# Fitting an antibody to a helix-hairpin-helix domain

A histidine sits where a helix gives way to a loop, with arginines, valines and a phenylalanine nearby. This is our site on a helix-hairpin-helix domain-containing protein from Bacteria candidate phyla, and our binder is an antibody Fv. Every structure and binding outcome here is computed rather than measured.

Target: MAHPEPAEVPMAERVPVNTADFRKLLELPGVGLEQAERIVQFRRVHGPIVNDSELSRVLGWRALDESLWGRVDYRSV

Starting design: VH: EVQLVESGGGLVQPGGSLRLSCAASGFDIFWYDMHWVRQAPGQGLEWVAYINSFFDSTSYADSVKGRFTISADTSKNTAYLQMNSLRAEDTAVYYCARPRPPDPGQRHYGSLEYWGQGTLVTVSS VL: DIQMTQSPSSLSASVGDRVTITCRASQSIGNNLAWYQQKPGKAPKLLIYSASSLQSGVPSRFSGSRSGTDFTLTISSLQPEDFATYYCQQFNSATNRSTFGQGTKVEIK

Predicted complex (target, then binder):
């Protein structure tokens, strides 16, 4: 049983973690109130999150959970 | 209003210990990097230590590594510098400082926007 | 560590003079360079961040520039309140370590 590659999620459907509001961030799998606050505060204080590795650190995870693969992008305004 | 207030300085003998406090108000130290910077009498600025409570990361100048420990108690919104095995060359005014956030869309670190008034540590026999 | 070589160590100038202070980094630091002013008995004050960006509330006569690893602080027309000691500072995000230049004392001629 193969699952879709993360890159198959269209850009329009990915959540832009550096610009998405709090409610949009909460739509991500495994992202609750604490995780969304960590994202918002990190991008405010330290600037845009640059990749999956940094996002996992921001969330307090050892690695980015598979449920998020291809679900986010790091574009900034 | 952002404020940083250092305390805990004083006179101590060589080999002794002191703990400095940096009480922060107007922001949550959990989210910001915090720094200690010192200045010996009549001398320039010397960076001493860094803490990021968000990532639980610390770093130290070589001159103090192994003797000084930076920490934070986010419930008290206070950073600390534990200074052990003090030497005459540690005599200085000690400042705590907080960097500014980057401009939108930018990443830059360590530009120290807010400083406390300093606390004097004198190491003398 | 990245060394910051600041020059001159001191200078004498008159009100209205153009003043230039330089720092050289021992390796590439991009734009991760700040400038500070310090008056006796006071904490340092941030003037310039990111090599050339003016901190809020700092007069426009202060400016910063970079050419490779050489950084310059310029005061276009020195004012009486500008007599102070100036420091450059870098922060290395790869190591989370920082260094200051040795300082430049600007004195009244």
């Amino acid at each position: 049983m193969a699952h879709p590659e993360p890159a198959e999620v269209p850009m329009a459907e990915r959540v832009p973690v550096n610009t998405a509001d709090f409610r949009k961030l909460l739509e991500l799998p495994g992202v609750g109130l604490e995780q969304a606050e960590r994202i918002v505060q990190f991008r405010r204080v330290h600037g845009p999150i640059v990749n999956d590795s940094e996002l996992s650190r921001v969330l307090g995870w050892r690695a980015l959970d598979e449920s998020l693969w291809g679900r986010v992008d790091y574009r900034s305004v | 209003e952002v404020q940083l207030v250092e305390s805990g300085g004083g006179l101590v003998q060589p080999g002794g210990s002191l703990r400095l406090s940096c009480a922060a108000s107007g922001f949550d130290i959990f989210w910001y990097d915090m720094h200690w910077v010192r200045q010996a009498p009549g001398q320039g600025l010397e960076w001493v230590a860094y803490i990021n409570s968000f990532f639980d990361s610390t770093s130290y100048a070589d001159s103090v590594k192994g003797r000084f420990t930076i920490s934070a108690d986010t419930s008290k919104n206070t950073a600390y510098l534990q200074m052990n095995s003090l030497r005459a060359e540690d005599t200085a005014v000690y400042y705590c400082a907080r960097p500014r956030p980057p401009d939108p869309g930018q990443r830059h670190y360590g530009s120290l926007e807010y400083w406390g008034q300093g606390t004097l540590v004198t190491v003398s026999s | 560590d990245i060394q910051m070589t600041q020059s001159p160590s001191s200078l004498s100038a008159s009100v209205g003079d153009r003043v230039t202070i330089t720092c050289r980094a021992s390796q590439s630091i991009g734009n991760n360079l700040a400038w500070y002013q310090q008056k006796p008995g006071k904490a340092p004050k941030l003037l310039i961040y990111s090599a050339s960006s003016l901190q809020s509330g700092v007069p426009s006569r202060f400016s910063g520039s970079r050419s490779g690893t050489d950084f310059t602080l310029t005061i276009s027309s020195l004012q009486p309140e500008d007599f102070a000691t100036y420091y450059c500072q870098q922060f290395n995000s790869a190591t989370n370590r920082s260094t200051f230049g040795q300082g430049t004392k600007v004195e009244i001629k």

The prefixes H: and L: mark the antibody's heavy and light chains, and residues without a prefix belong to the target. Numbering runs sequentially along each chain.

The starting contacts come from the heavy chain's binding loops. In CDR-H1, H:Trp31 lies against Glu37, Arg38 and Gln41, while H:Tyr32 meets Arg44 and Val45. In CDR-H2, H:Phe54 and H:Phe55 cover Phe42 and Val58. In CDR-H3, H:Pro102 and H:Tyr109 contact His46, and H:Arg107 forms a salt bridge with Glu54.

## 1. H:F54E

Tighter or looser binding after H:F54E?

Prediction: Much looser.

H:Phe54 rests against Arg38, Phe42 and Val58. With glutamate there, no reliable binding pose emerges. The arginine might seem to invite an acid, but the other neighbours are hydrophobic, and pulling a carboxylate out of water to face them is probably costly. The starting design remains the running best.

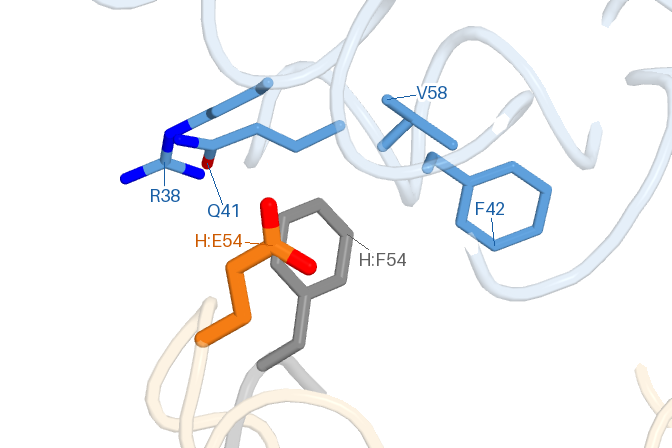
H:F54E beside Arg38, Gln41, Phe42 and Val58, with the old side chain gray, the new one orange and target residues blue. Each close-up shows one of several predicted models, with close polar atoms joined by dashes; some don't hold up in repeat predictions, and the text doesn't count them.

## 2. H:G105P

H:G105P: keep or toss, binding-wise?

Prediction: Toss; binding worsens sharply.

H:Gly105 in CDR-H3 only grazes Pro48, yet the proline candidate cannot be placed on the target with confidence. So light a contact hardly explains this. Glycine allows backbone angles that proline forbids, and the loop may need that freedom.

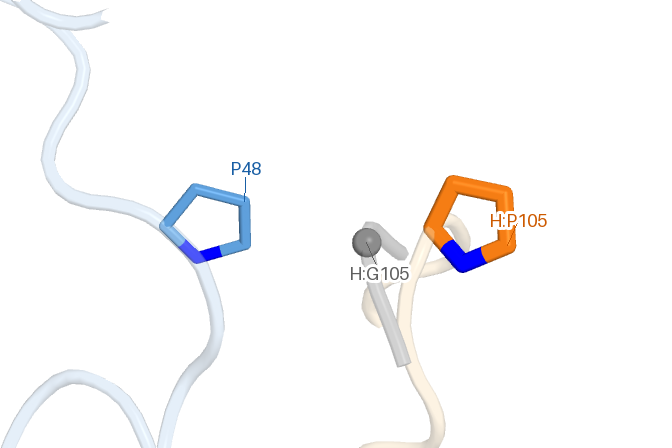
H:G105P near Pro48, with the candidate overlaid on the earlier pose.

## 3. H:Y32W

What is the expected binding outcome of H:Y32W?

Prediction: Probably unchanged binding.

Tryptophan preserves the CDR-H1 contact with Val45 but gives up the tyrosine's hydrogen bond to Arg44. Elsewhere, H:Arg107 gains contact with Phe42. Either the changes offset each other or that hydrogen bond contributes little. We keep the tyrosine.

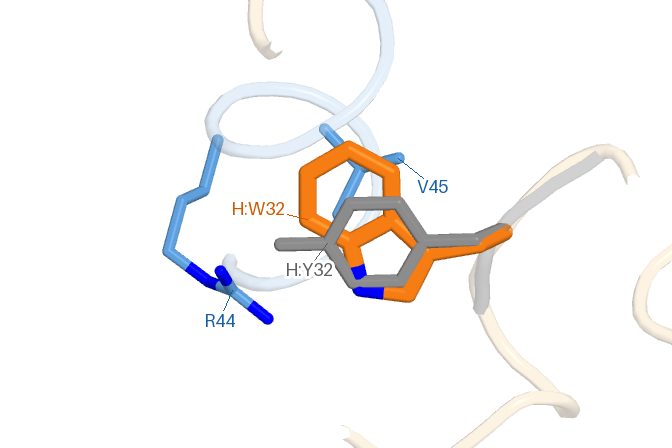
H:Y32W beside Arg44 and Val45.

## 4. H:P101W

How does H:P101W change binding?

Prediction: It erodes binding severely.

H:Pro101 in CDR-H3 just brushes Arg44 and Val45, and tryptophan leaves the antibody without a dependable pose. The large indole may not fit, or the loop may rely on proline's rigidity. We leave this substitution behind.

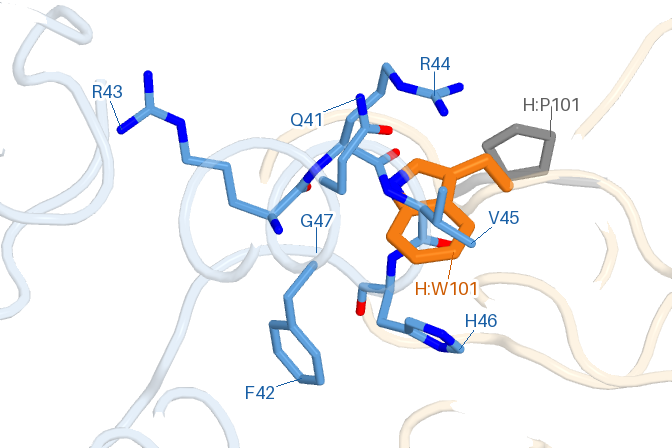
H:P101W overlaid on the earlier pose, beside the target stretch from Gln41 to Gly47.

## 5. H:F30N

Does H:F30N leave the target bound more firmly than the running best does?

Prediction: No, about as firmly.

H:Phe30 in CDR-H1 skims Arg38, and asparagine makes no lasting contact. Meanwhile, H:Phe54 gains a hydrogen bond from its backbone to Arg38 and touches Gln41 and His46, without evident benefit. H:Phe30 appears peripheral, and the running best stands.

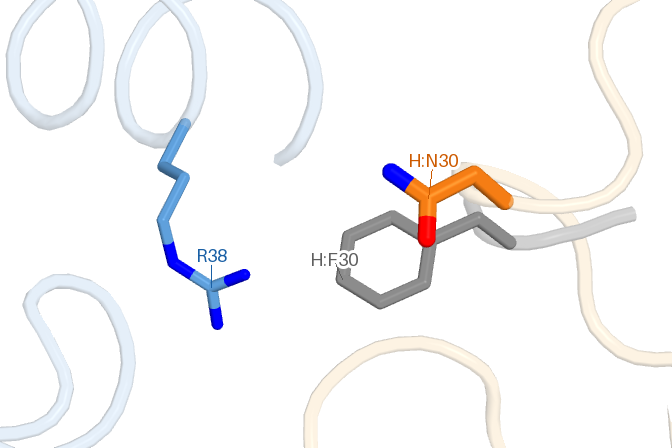
H:F30N near Arg38.

## 6. H:S57D + H:H108N

Does H:S57D + H:H108N make the binder stick better?

Prediction: Yes, it improves binding.

H:Ser57 in CDR-H2 has no stable partner, whereas aspartate forms a salt bridge with the target's Arg57. In CDR-H3, neither H:His108 nor its replacement holds a steady contact. The charge pair is an attractive explanation, but the substitutions arrive together, so we cannot divide the credit. Both enter the new running best.

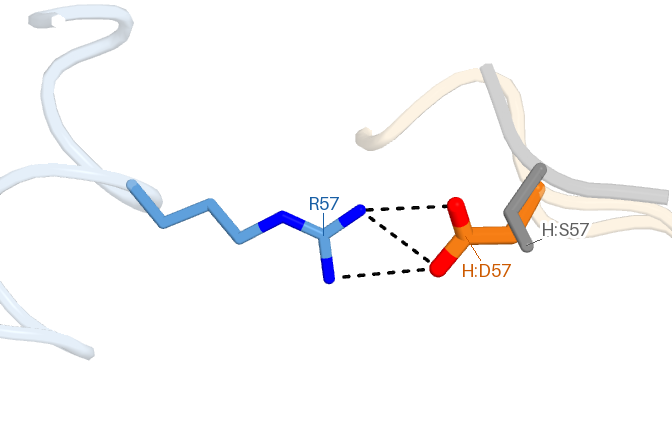
H:S57D beside the target's Arg57.

## 7. H:W31I

Tighter or looser binding after H:W31I?

Prediction: Looser.

Tryptophan spans Glu37, Arg38 and Gln41. Isoleucine instead meets Gln41, Phe42 and Val45, with its backbone hydrogen-bonded to His46, and the pose shifts. H:Asp28 gains bonds to Arg38 and Gln41, and H:Phe30 settles against Arg38. However, H:Phe54 loses Arg38, and H:Phe55 loses Phe42 and Arg57.

A broad indole probably covers these long polar side chains better than a compact branched group can. The tryptophan stays.

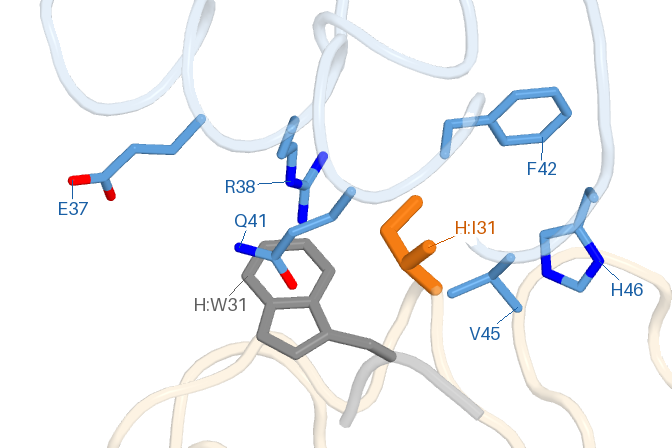
H:W31I among Glu37, Arg38, Gln41, Phe42, Val45 and His46.

## 8. H:W31G

H:W31G: keep or toss, binding-wise?

Prediction: Toss; binding worsens.

Glycine abandons the packing against Glu37, Arg38 and Gln41, offering only a hydrogen bond from its backbone to His46. H:Phe30 and H:Phe54 pick up contacts with Gln41, apparently too little to compensate. Both smaller replacements thus point to the value of the tryptophan's surface.

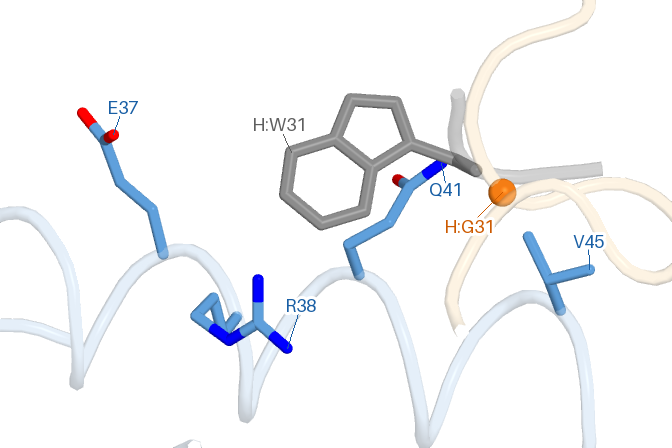
H:W31G beside Glu37, Arg38, Gln41 and Val45.

## 9. H:F54L

What is the expected binding outcome of H:F54L?

Prediction: Probably improved binding.

Leucine retains Arg38 and Phe42 but lets go of Val58. Next door, the backbone of H:Phe55 now hydrogen-bonds to Arg57. H:Arg107 gains a hydrogen bond to the His46 backbone while losing Val50.

Unlike glutamate, leucine keeps this position hydrophobic, and its smaller size may let neighbours settle more favorably. This candidate becomes the running best.

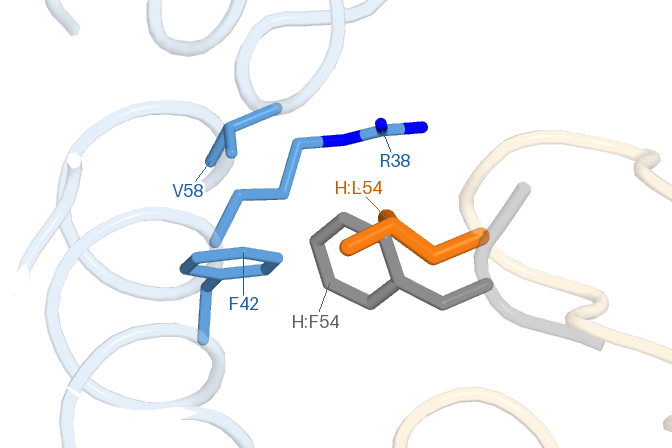
H:F54L beside Arg38, Phe42 and Val58.

## 10. H:Y109Q

How does H:Y109Q change binding?

Prediction: It boosts binding.

H:Tyr109 leans on His46, while glutamine has no persistent target contact. Look one residue back, though. H:Asn108 now nestles against His46, and their backbones share a hydrogen bond. Contact with Val45 also passes from H:Pro101 to H:Pro102.

Removing the ring plausibly lets CDR-H3 approach the histidine differently, so the benefit seems indirect. We carry H:Y109Q forward.

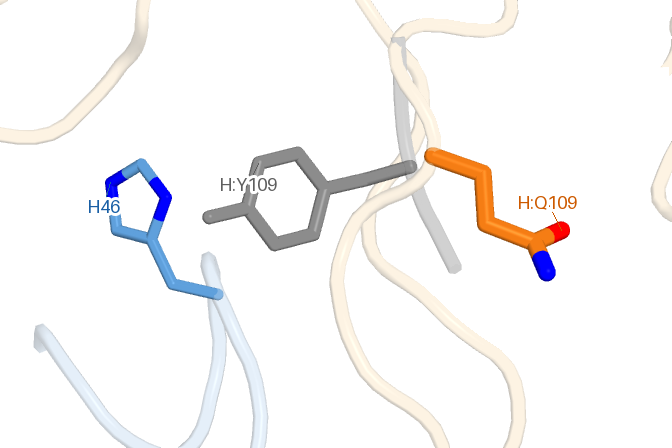
H:Y109Q near His46.

## 11. H:F30M + H:G105T

Does H:F30M + H:G105T leave the target bound more firmly than the running best does?

Prediction: No, far less firmly.

Methionine loses the faint contact of H:Phe30 with Arg38. Threonine grazes Pro48, as glycine does, along with Ser76 and Val77. The hydrogen bond from the H:Phe55 backbone to Arg57 disappears.

The earlier tolerance of H:F30N and the cost of H:G105P make threonine the likelier cause, though this pair cannot establish that. Neither substitution is kept.

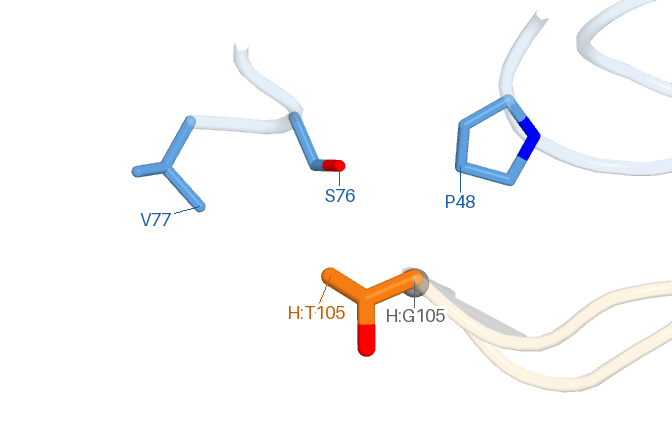
H:G105T near Pro48, Ser76 and Val77.

## 12. H:L54Q + H:D57W

Does H:L54Q + H:D57W make the binder stick better?

Prediction: No, it makes binding much worse.

Glutamine trades leucine's packing on Arg38 and Phe42 for a hydrogen bond to the Val58 backbone. Tryptophan lies against Arg57 in place of the salt bridge, and H:Phe55 loses its hydrogen bond to that arginine. Losing either the hydrophobic cover or the charge pair could be responsible. The running best is unchanged.

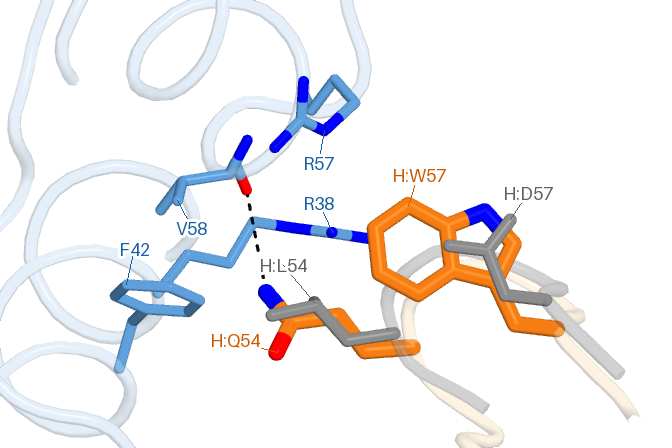
H:L54Q + H:D57W beside Arg38, Phe42, Arg57 and Val58.

## 13. H:D57W

Tighter or looser binding after H:D57W alone?

Prediction: Much looser.

Again the indole rests on Arg57, and both the salt bridge and the H:Phe55 hydrogen bond vanish. Aromatic rings can pair well with arginine, but here the opposite charge appears more valuable, so aspartate stays. This substitution is enough for a large predicted loss, which leaves the effect of H:L54Q unresolved.

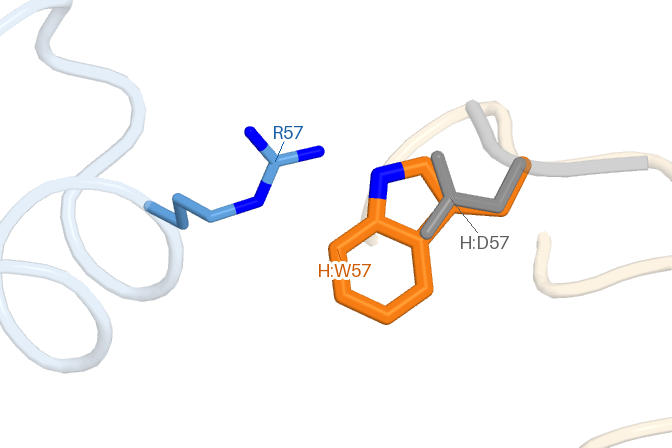
H:D57W beside the target's Arg57.

## 14. H:Y32H + H:D57L

H:Y32H + H:D57L: keep or toss, binding-wise?

Prediction: Toss; binding worsens.

Histidine keeps the Val45 contact but drops the hydrogen bond to Arg44. Leucine scarcely reaches Arg57, so the salt bridge goes, as does the H:Phe55 hydrogen bond. Since H:Y32W shed the Arg44 bond without evident cost, losing the aspartate is the more plausible cause, although neither substitution is tested alone.

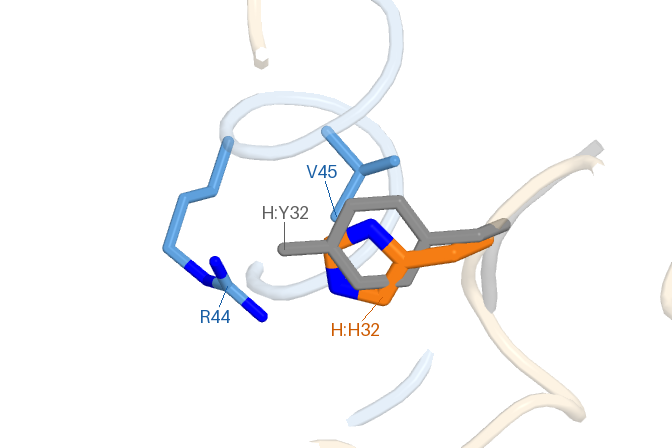
H:Y32H beside Arg44 and Val45.

## 15. H:G105Y

What is the expected binding outcome of H:G105Y?

Prediction: Probably greatly diminished binding.

Where glycine brushes Pro48, tyrosine settles against Ser76. That exchange does not explain so large a drop. Together with the proline and threonine candidates, it suggests that the loop needs glycine's flexibility or small size, and we retain it.

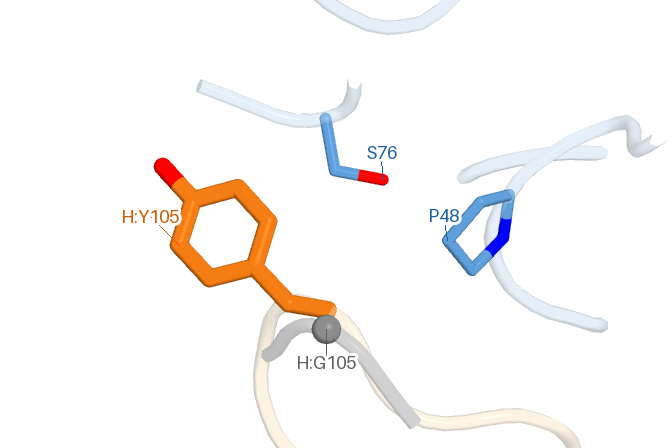
H:G105Y near Pro48 and Ser76.

## What does this target want?

The overall best is candidate 10, carrying H:F54L + H:S57D + H:H108N + H:Y109Q. Its interface is modelled with confidence, and it is predicted to bind far better than the starting design.

Final design: VH: EVQLVESGGGLVQPGGSLRLSCAASGFDIFWYDMHWVRQAPGQGLEWVAYINSLFDDTSYADSVKGRFTISADTSKNTAYLQMNSLRAEDTAVYYCARPRPPDPGQRNQGSLEYWGQGTLVTVSS VL: DIQMTQSPSSLSASVGDRVTITCRASQSIGNNLAWYQQKPGKAPKLLIYSASSLQSGVPSRFSGSRSGTDFTLTISSLQPEDFATYYCQQFNSATNRSTFGQGTKVEIK

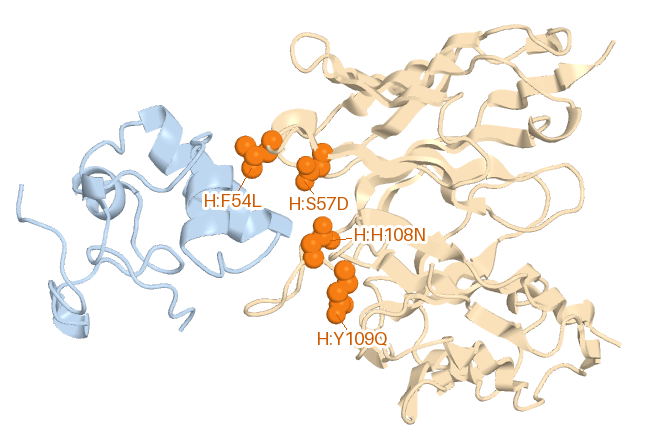
The final complex, with the target pale blue, the binder pale orange and side chains that differ from the start as orange spheres.

Along the helices, the predictions favor a broad aromatic at H:31 over Glu37, Arg38 and Gln41, and a moderately sized hydrophobe at H:54 against Arg38 and Phe42. They favor an acid at H:57 to pair with Arg57. H:Phe55 covers Phe42, Arg57 and Val58, though it is never varied. At H:32, either tyrosine or tryptophan serves against Val45.

Around His46, they favor glutamine over tyrosine at H:109, with H:Asn108 hydrogen-bonding to the histidine. H:Pro102 and the salt bridge from H:Arg107 to Glu54 complete this side of the modelled interface, also untested by substitution.

The predictions argue against shrinking H:Trp31, placing an acid at H:54, or exchanging H:Asp57 for a hydrophobe. They also favor leaving H:Pro101 and H:Gly105 alone: both make little contact with the target, yet they may shape the loop that holds it.